# Mutating a minibinder against a cupin

The target is a cupin from Actinomycetes.

Target sequence: MAGFVTVLQTGDTLSAAGHFAGPWRDFRRVRIEPGASETVVGDTVEAAIFVMSGAVSVRVGDTDTPVEEGGALAVGLGSRVDLVARENGAELFITTLNVDLG

Starting binder: SEEEKDKLRLFKAFVMTLAIKLVRFEDYPELKKQALSSKFFEDLFGDKLEDKADEVEELFKQYIDGKLSAEELIEELEKVLQ

Predicted structure:
């Protein structure tokens, strides 16, 4: 399974099922065009997000926090985060973990 | 090469997201086990990043052993992954 994540192209989602032990669910590499947005919701998952290039405004409720290239953030269970790409767009790496609610 | 640069960017992205998950999310013992495993990183990225994977594993070990704070872990990872 060498290099599994390194084949991830922009726009791809790779499922962890059958490839990794533990709670991993998927890995996404996504481009957000300038002014566009992406929403990450911690419904049944917990997520982490890394800004690979560009910048986003991170919106949680009334809070708006800029995160530039090299920044990372977590989305906990029950949380909703809106990511709005700034004037040059942004490329994000997003990973999710399954949460056992049972 | 451009492929090598992109591979390093993905490696950095993965390591930083793993670090955030370990710092923020407590009930994932498998993540701790994987963070301490050369095989896990080699399976994800191949063997050409072995030296960086070894440095990253040592930092995760120091964090898990309580020798680094969460902030210190993030700072040291950023230095290794520049």
């Amino acid at each position: 399974m060498a290099g599994f994540v390194t084949v991830l192209q922009t726009g791809d989602t790779l499922s962890a099922a059958g490839h990794f032990a533990g709670p991993w669910r998927d890995f996404r590499r996504v481009r957000i065009e300038p002014g566009a947005s992406e929403t990450v919701v911690g419904d049944t998952v917990e997520a982490a997000i890394f800004v690979m290039s560009g910048a986003v405004s991170v919106r949680v409720g009334d809070t708006d926090t800029p995160v530039e290239e090299g920044g990372a953030l977590a989305v906990g269970l029950g949380s909703r985060v809106d990511l709005v790409a700034r004037e040059n767009g942004a490329e994000l790496f997003i990973t999710t973990l399954n949460v056992d609610l049972g | 090469s451009e492929e090598e640069k992109d591979k390093l960017r993905l490696f950095k992205a993965f390591v930083m997201t793993l670090a955030i998950k370990l710092v923020r999310f407590e009930d994932y013992p498998e993540l701790k086990k994987q963070a301490l495993s050369s095989k896990f990183f080699e399976d994800l990225f191949g063997d050409k990043l072995e030296d960086k994977a070894d440095e990253v594993e040592e930092l995760f070990k120091q964090y898990i052993d309580g020798k680094l704070s969460a902030e210190e872990l993030i700072e040291e990872l950023e230095k290794v992954l520049q």

All structures here are computer models, and every effect on binding is predicted from their interfaces rather than measured.

## E78Q

Q: The binder's E78, in helix 5, only grazes the target's G70. What does E78Q do?

A: It is predicted to impair binding severely, leaving no reliable pose. So faint a contact does not explain the loss.

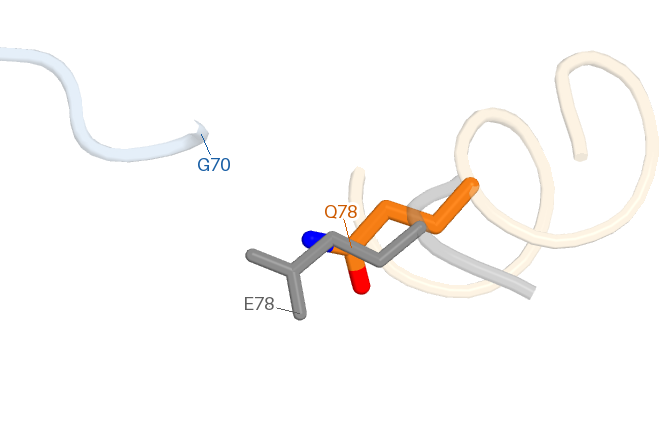
E78Q near target G70, with the old side chain gray, the new one orange and target residues blue. These views use one predicted model apiece and draw its polar contacts as dashes; only those that persist from model to model count as bonds in the text.

## F25L and L31A

Q: The binder's loop residue F25 rests on target E46, A74 and G76, and its helix 2 residue L31 on target P23, W24 and L97. How do F25L and L31A fare?

A: The design underperforms in silico. L25 shifts to target P23, while A31 only skims target G22 and P23. Smaller side chains probably cover this surface less well, though either mutation could be responsible.

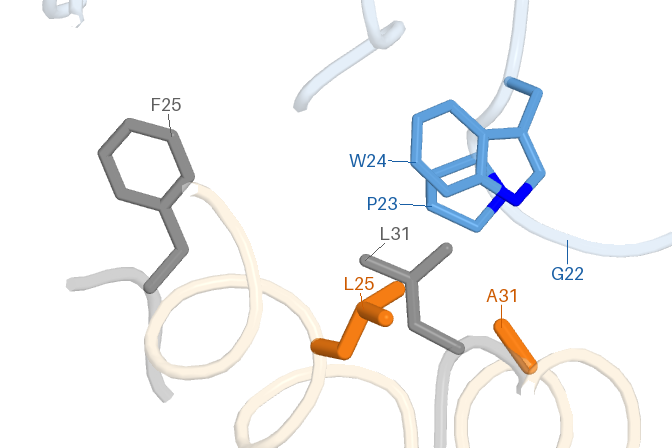
F25L and L31A with target G22, P23 and W24, the old binder laid onto the new pose.

## F14W

Q: F14, in the binder's helix 1, sits against target W24, F27 and F93. What about F14W?

A: Predicted binding suffers badly, and no dependable pose emerges. This aromatic cluster may fit phenylalanine too closely to accept another shape.

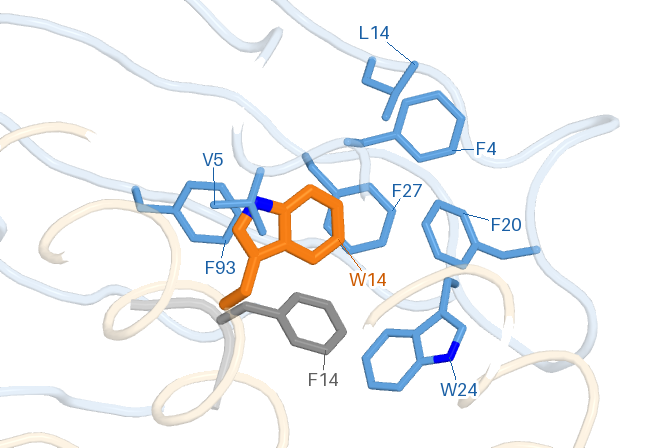
F14W among target W24, F27 and F93.

## A13S, F14L and Q34R

Q: The binder's A13 touches target F50 and F93, beside F14 in its aromatic cluster. In helix 2, its Q34 hydrogen-bonds to target W24 and the A21 backbone. What follows from A13S, F14L and Q34R?

A: The design falls far below the incumbent, the best design so far, and cannot be placed reliably. A hydroxyl on a greasy surface, a missing ring or disrupted hydrogen bonds could each contribute.

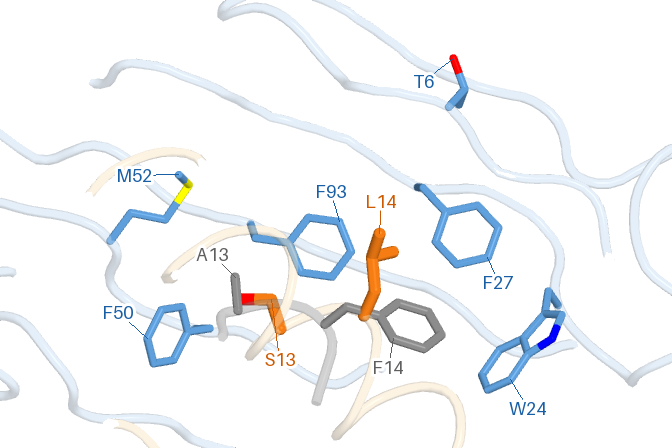
A13S and F14L near target W24, F27, F50 and F93.

## F45H

Q: The binder's F45, in helix 3, lies on target V5 and T6. What happens with F45H?

A: A large impairment is predicted, with the pose left uncertain. Histidine's polar ring probably suits the target's valine less well.

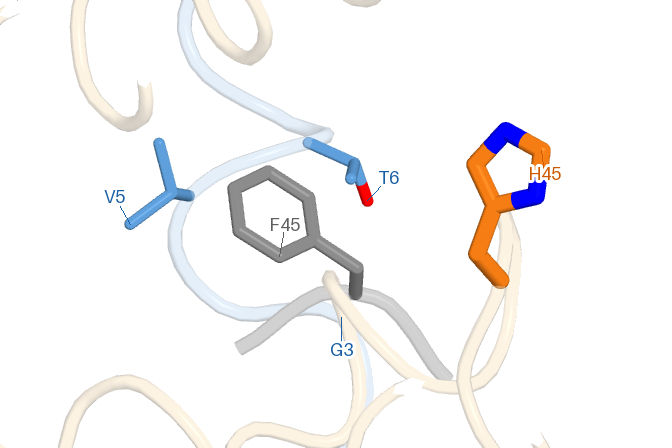
F45H near target V5 and T6, the variant laid onto the earlier pose.

## F40S

Q: Also in helix 3, the binder's F40 meets target F20 and W24. How does F40S compare?

A: It underperforms heavily in silico, yielding no trustworthy pose. Serine likely leaves a gap beside these rings.

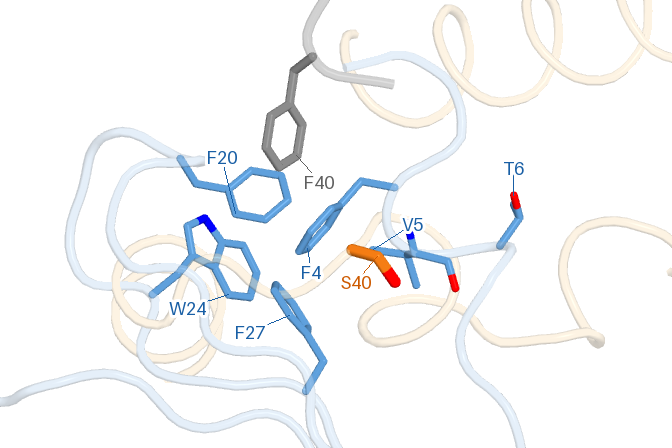
F40S near target F20 and W24, the variant laid onto the earlier pose.

## E26P

Q: The binder's E26 lies in the loop after helix 1, without lasting target contact. What does E26P change?

A: It is predicted to improve binding and becomes the incumbent. P26 makes no stable contact either. Elsewhere, binder D43 gains a backbone hydrogen bond to target F4, and binder E30 leaves target A21. Proline may help indirectly by stiffening the loop.

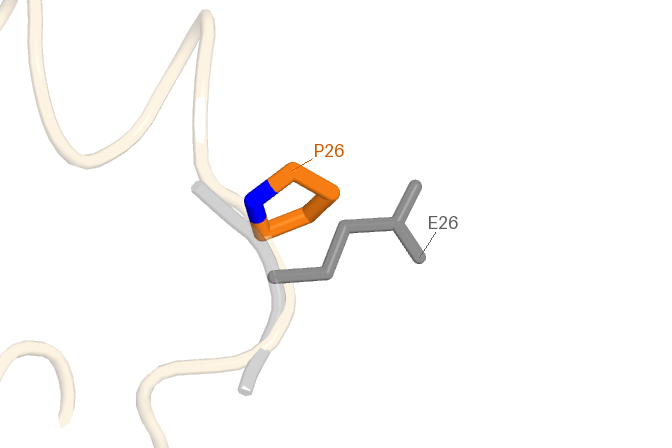
E26P, with no target residue close enough to draw.

## L10A, E30K and F40L

Q: In this incumbent, L10 of helix 1 touches target F93, E30 of helix 2 touches target G22 and P23, and F40 touches target W24. What comes of L10A, E30K and F40L?

A: Binding is predicted to weaken sharply, without a settled pose. Reduced hydrophobic packing is a plausible cause, but the charge reversal may also matter.

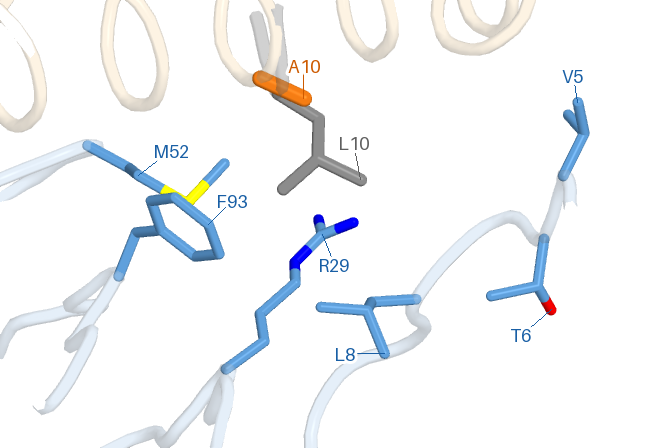
L10A near target V5, M52 and F93.

## G46A

Q: The binder's G46, in the loop after helix 3, brushes target A2 and G3. What is the effect of G46A?

A: It underperforms the incumbent in silico. The alanine keeps those faint contacts, and binder K21 gains a salt bridge to target E46, but binder F25 and Y28 lose packing. The loop may need glycine's backbone freedom.

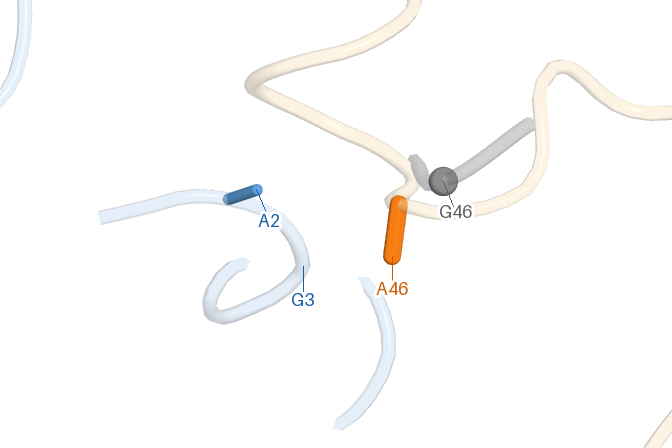
G46A beside target A2 and G3.

## L10T and A13V

Q: The binder's L10 and A13 share target F93, and A13 also reaches target F50 and M52. How do L10T and A13V perform?

A: Far worse in silico, with no credible pose. Both new residues are beta-branched, which helices tend to disfavor, and valine may crowd the target's sheet.

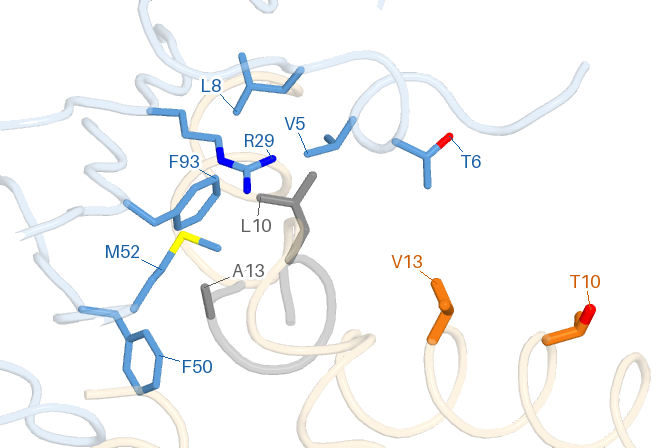
L10T and A13V near target F50, M52 and F93, the variant laid onto the earlier pose.

## D6E, K12V and L44E

Q: In the binder's helix 1, D6 forms a salt bridge with target R29 and K12 leans on target F50. Its helix 3 residue L44 contacts target V5 and F20, with backbone hydrogen bonds to target F4 and V5. What about D6E, K12V and L44E?

A: The combination is predicted to impair binding greatly, and its placement is unreliable. Putting glutamate on the hydrophobic patch is one suspect, though no mutation is tested alone.

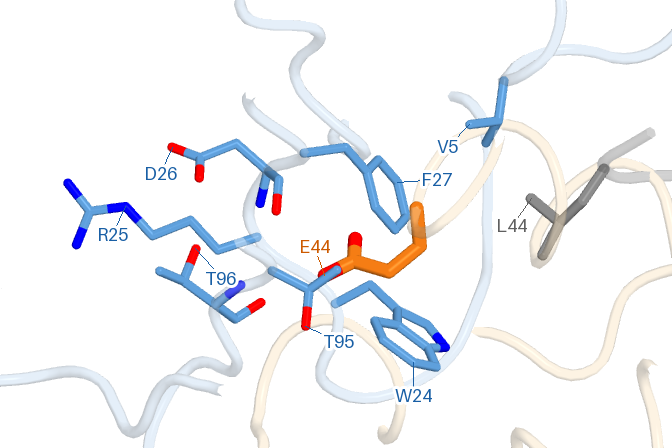
L44E near target V5, W24 and F27, the variant laid onto the earlier pose.

## F14A, T17I and R24K

Q: Along the binder's helix 1, F14 occupies the aromatic cluster, T17 lies over target A48, I49 and F50, and R24 touches target A74. What do F14A, T17I and R24K do?

A: The design underperforms by a wide margin in silico and lacks a convincing pose. Removing the F14 ring probably leaves a cavity, although the other mutations may contribute.

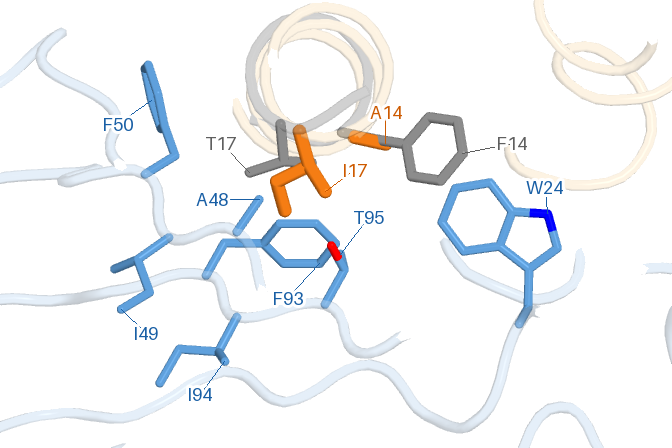
F14A and T17I near target W24, A48, F50 and F93, the variant laid onto the earlier pose.

## T17M, L18S and E30Q

Q: Next to T17 on the target's sheet, the binder's L18 contacts target W24, while its E30 meets target G22 and P23. How do T17M, L18S and E30Q fare?

A: Predicted binding drops steeply, and no firm pose results. Position 17 may have little spare room, or serine may leave the target's tryptophan uncovered.

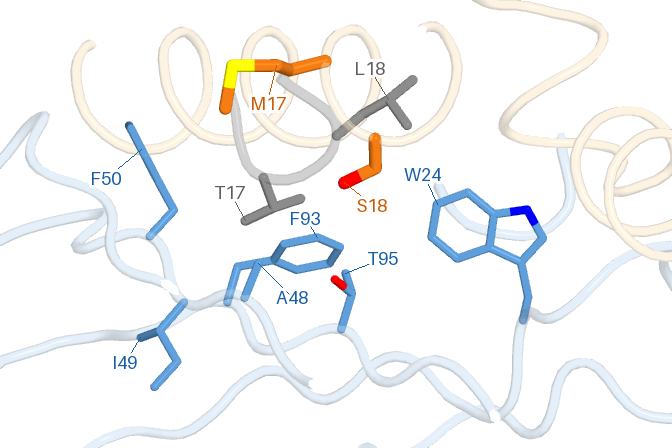
T17M and L18S near target W24, A48 and F50, the variant laid onto the earlier pose.

## K7R and K21H

Q: In the binder's helix 1, K7 touches target T6. Its K21 lies against target A47, A48, T95 and L97, hydrogen-bonding to T95. What follows from K7R and K21H?

A: The pair outperforms the incumbent in silico and replaces it. R7 stays on target T6, while H21 keeps a hydrogen bond to target T95 and reaches target W24. Binder I20 now meets target A48 and A72, though binder Y28 loses its hydrogen bond to target E46. A compact ring may suit this largely hydrophobic spot better than lysine, but R7 could share the credit.

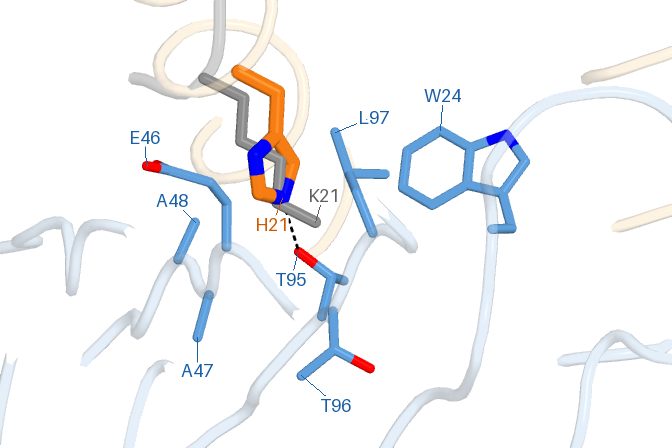
K21H among target W24, A48, T95 and L97.

## F25Y, Y28T and E50K

Q: The binder's F25 now rests on target E46, L97 and V99, and its loop neighbor Y28 on target P23. Its E50, in helix 4, has no persistent target contact. What about F25Y, Y28T and E50K?

A: Together they are predicted to improve binding, making a new incumbent. Y25 hydrogen-bonds to target E46 and still touches target V99, while binder T28 and K50 make no lasting contact. Binder L10 and F14 also gain target F4. Adding a hydroxyl while keeping the ring plausibly helps, though its effect is not isolated.

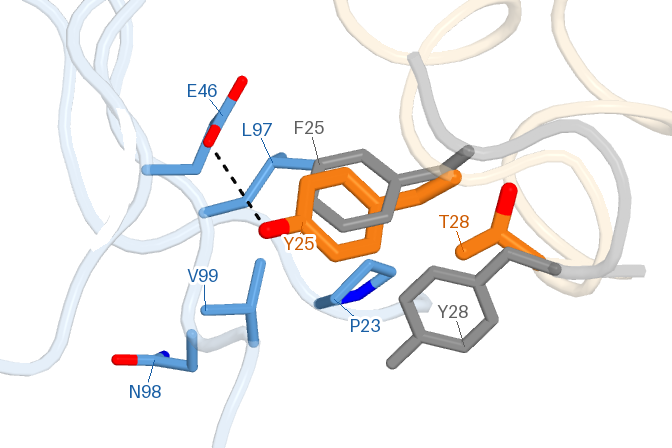
F25Y and Y28T near target P23, E46 and V99.

## F40W and F45K

Q: The binder's F40 now touches target F20, and its F45 touches target F4 and V5. What do F40W and F45K do?

A: They underperform in silico, so the incumbent stays. Neither new residue holds steady contact with the target, and binder F14 loses target W24. Tryptophan may fit poorly, and lysine is probably too polar for this patch.

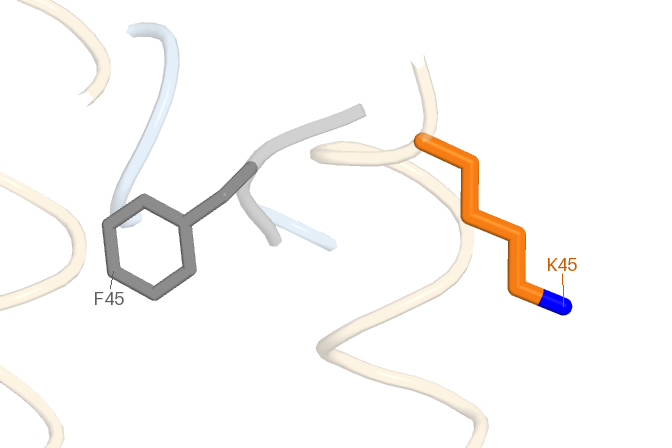
F45K, the old binder laid onto the new pose, with no target residue close enough to draw.

## The resulting binder

The best design carries K7R, K21H, F25Y, E26P, Y28T and E50K. It far outperforms the start in silico, with a confidently modelled interface.

Final sequence: SEEEKDRLRLFKAFVMTLAIHLVRYPDTPELKKQALSSKFFEDLFGDKLKDKADEVEELFKQYIDGKLSAEELIEELEKVLQ

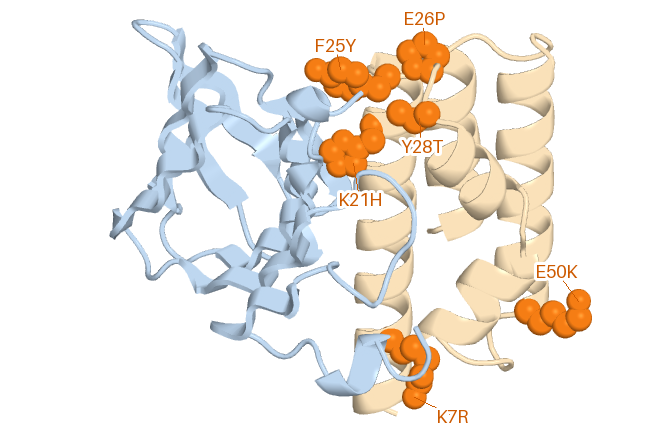
The final complex, with the target pale blue, the binder pale orange and mutated side chains as orange spheres.

## What this target wants

The predictions favor a largely hydrophobic helix 1 laid across the target's sheet. Binder F14 fits among target F4, W24, F27 and F93, supported by binder L10 and L18. Small side chains appear to suit binder positions 13 and 17, although these change only alongside other mutations.

On the flanks, the models favor phenylalanine at binder positions 40 and 45 and leucine at 31 and 44, covering the target's N-terminus and its F20 to W24 loop. Polar groups appear best placed where they have partners: binder H21 with target T95, binder Y25 and R24 with target E46, binder D6 with target R29, and binder Q34 with target A21 and W24.

Residues with little or no contact matter too, with binder P26, G46 and E78 each preferred over the alternative tested. The predictions argue against resizing binder F14, shrinking the hydrophobic anchors, or putting polar side chains on the contact face of helix 3.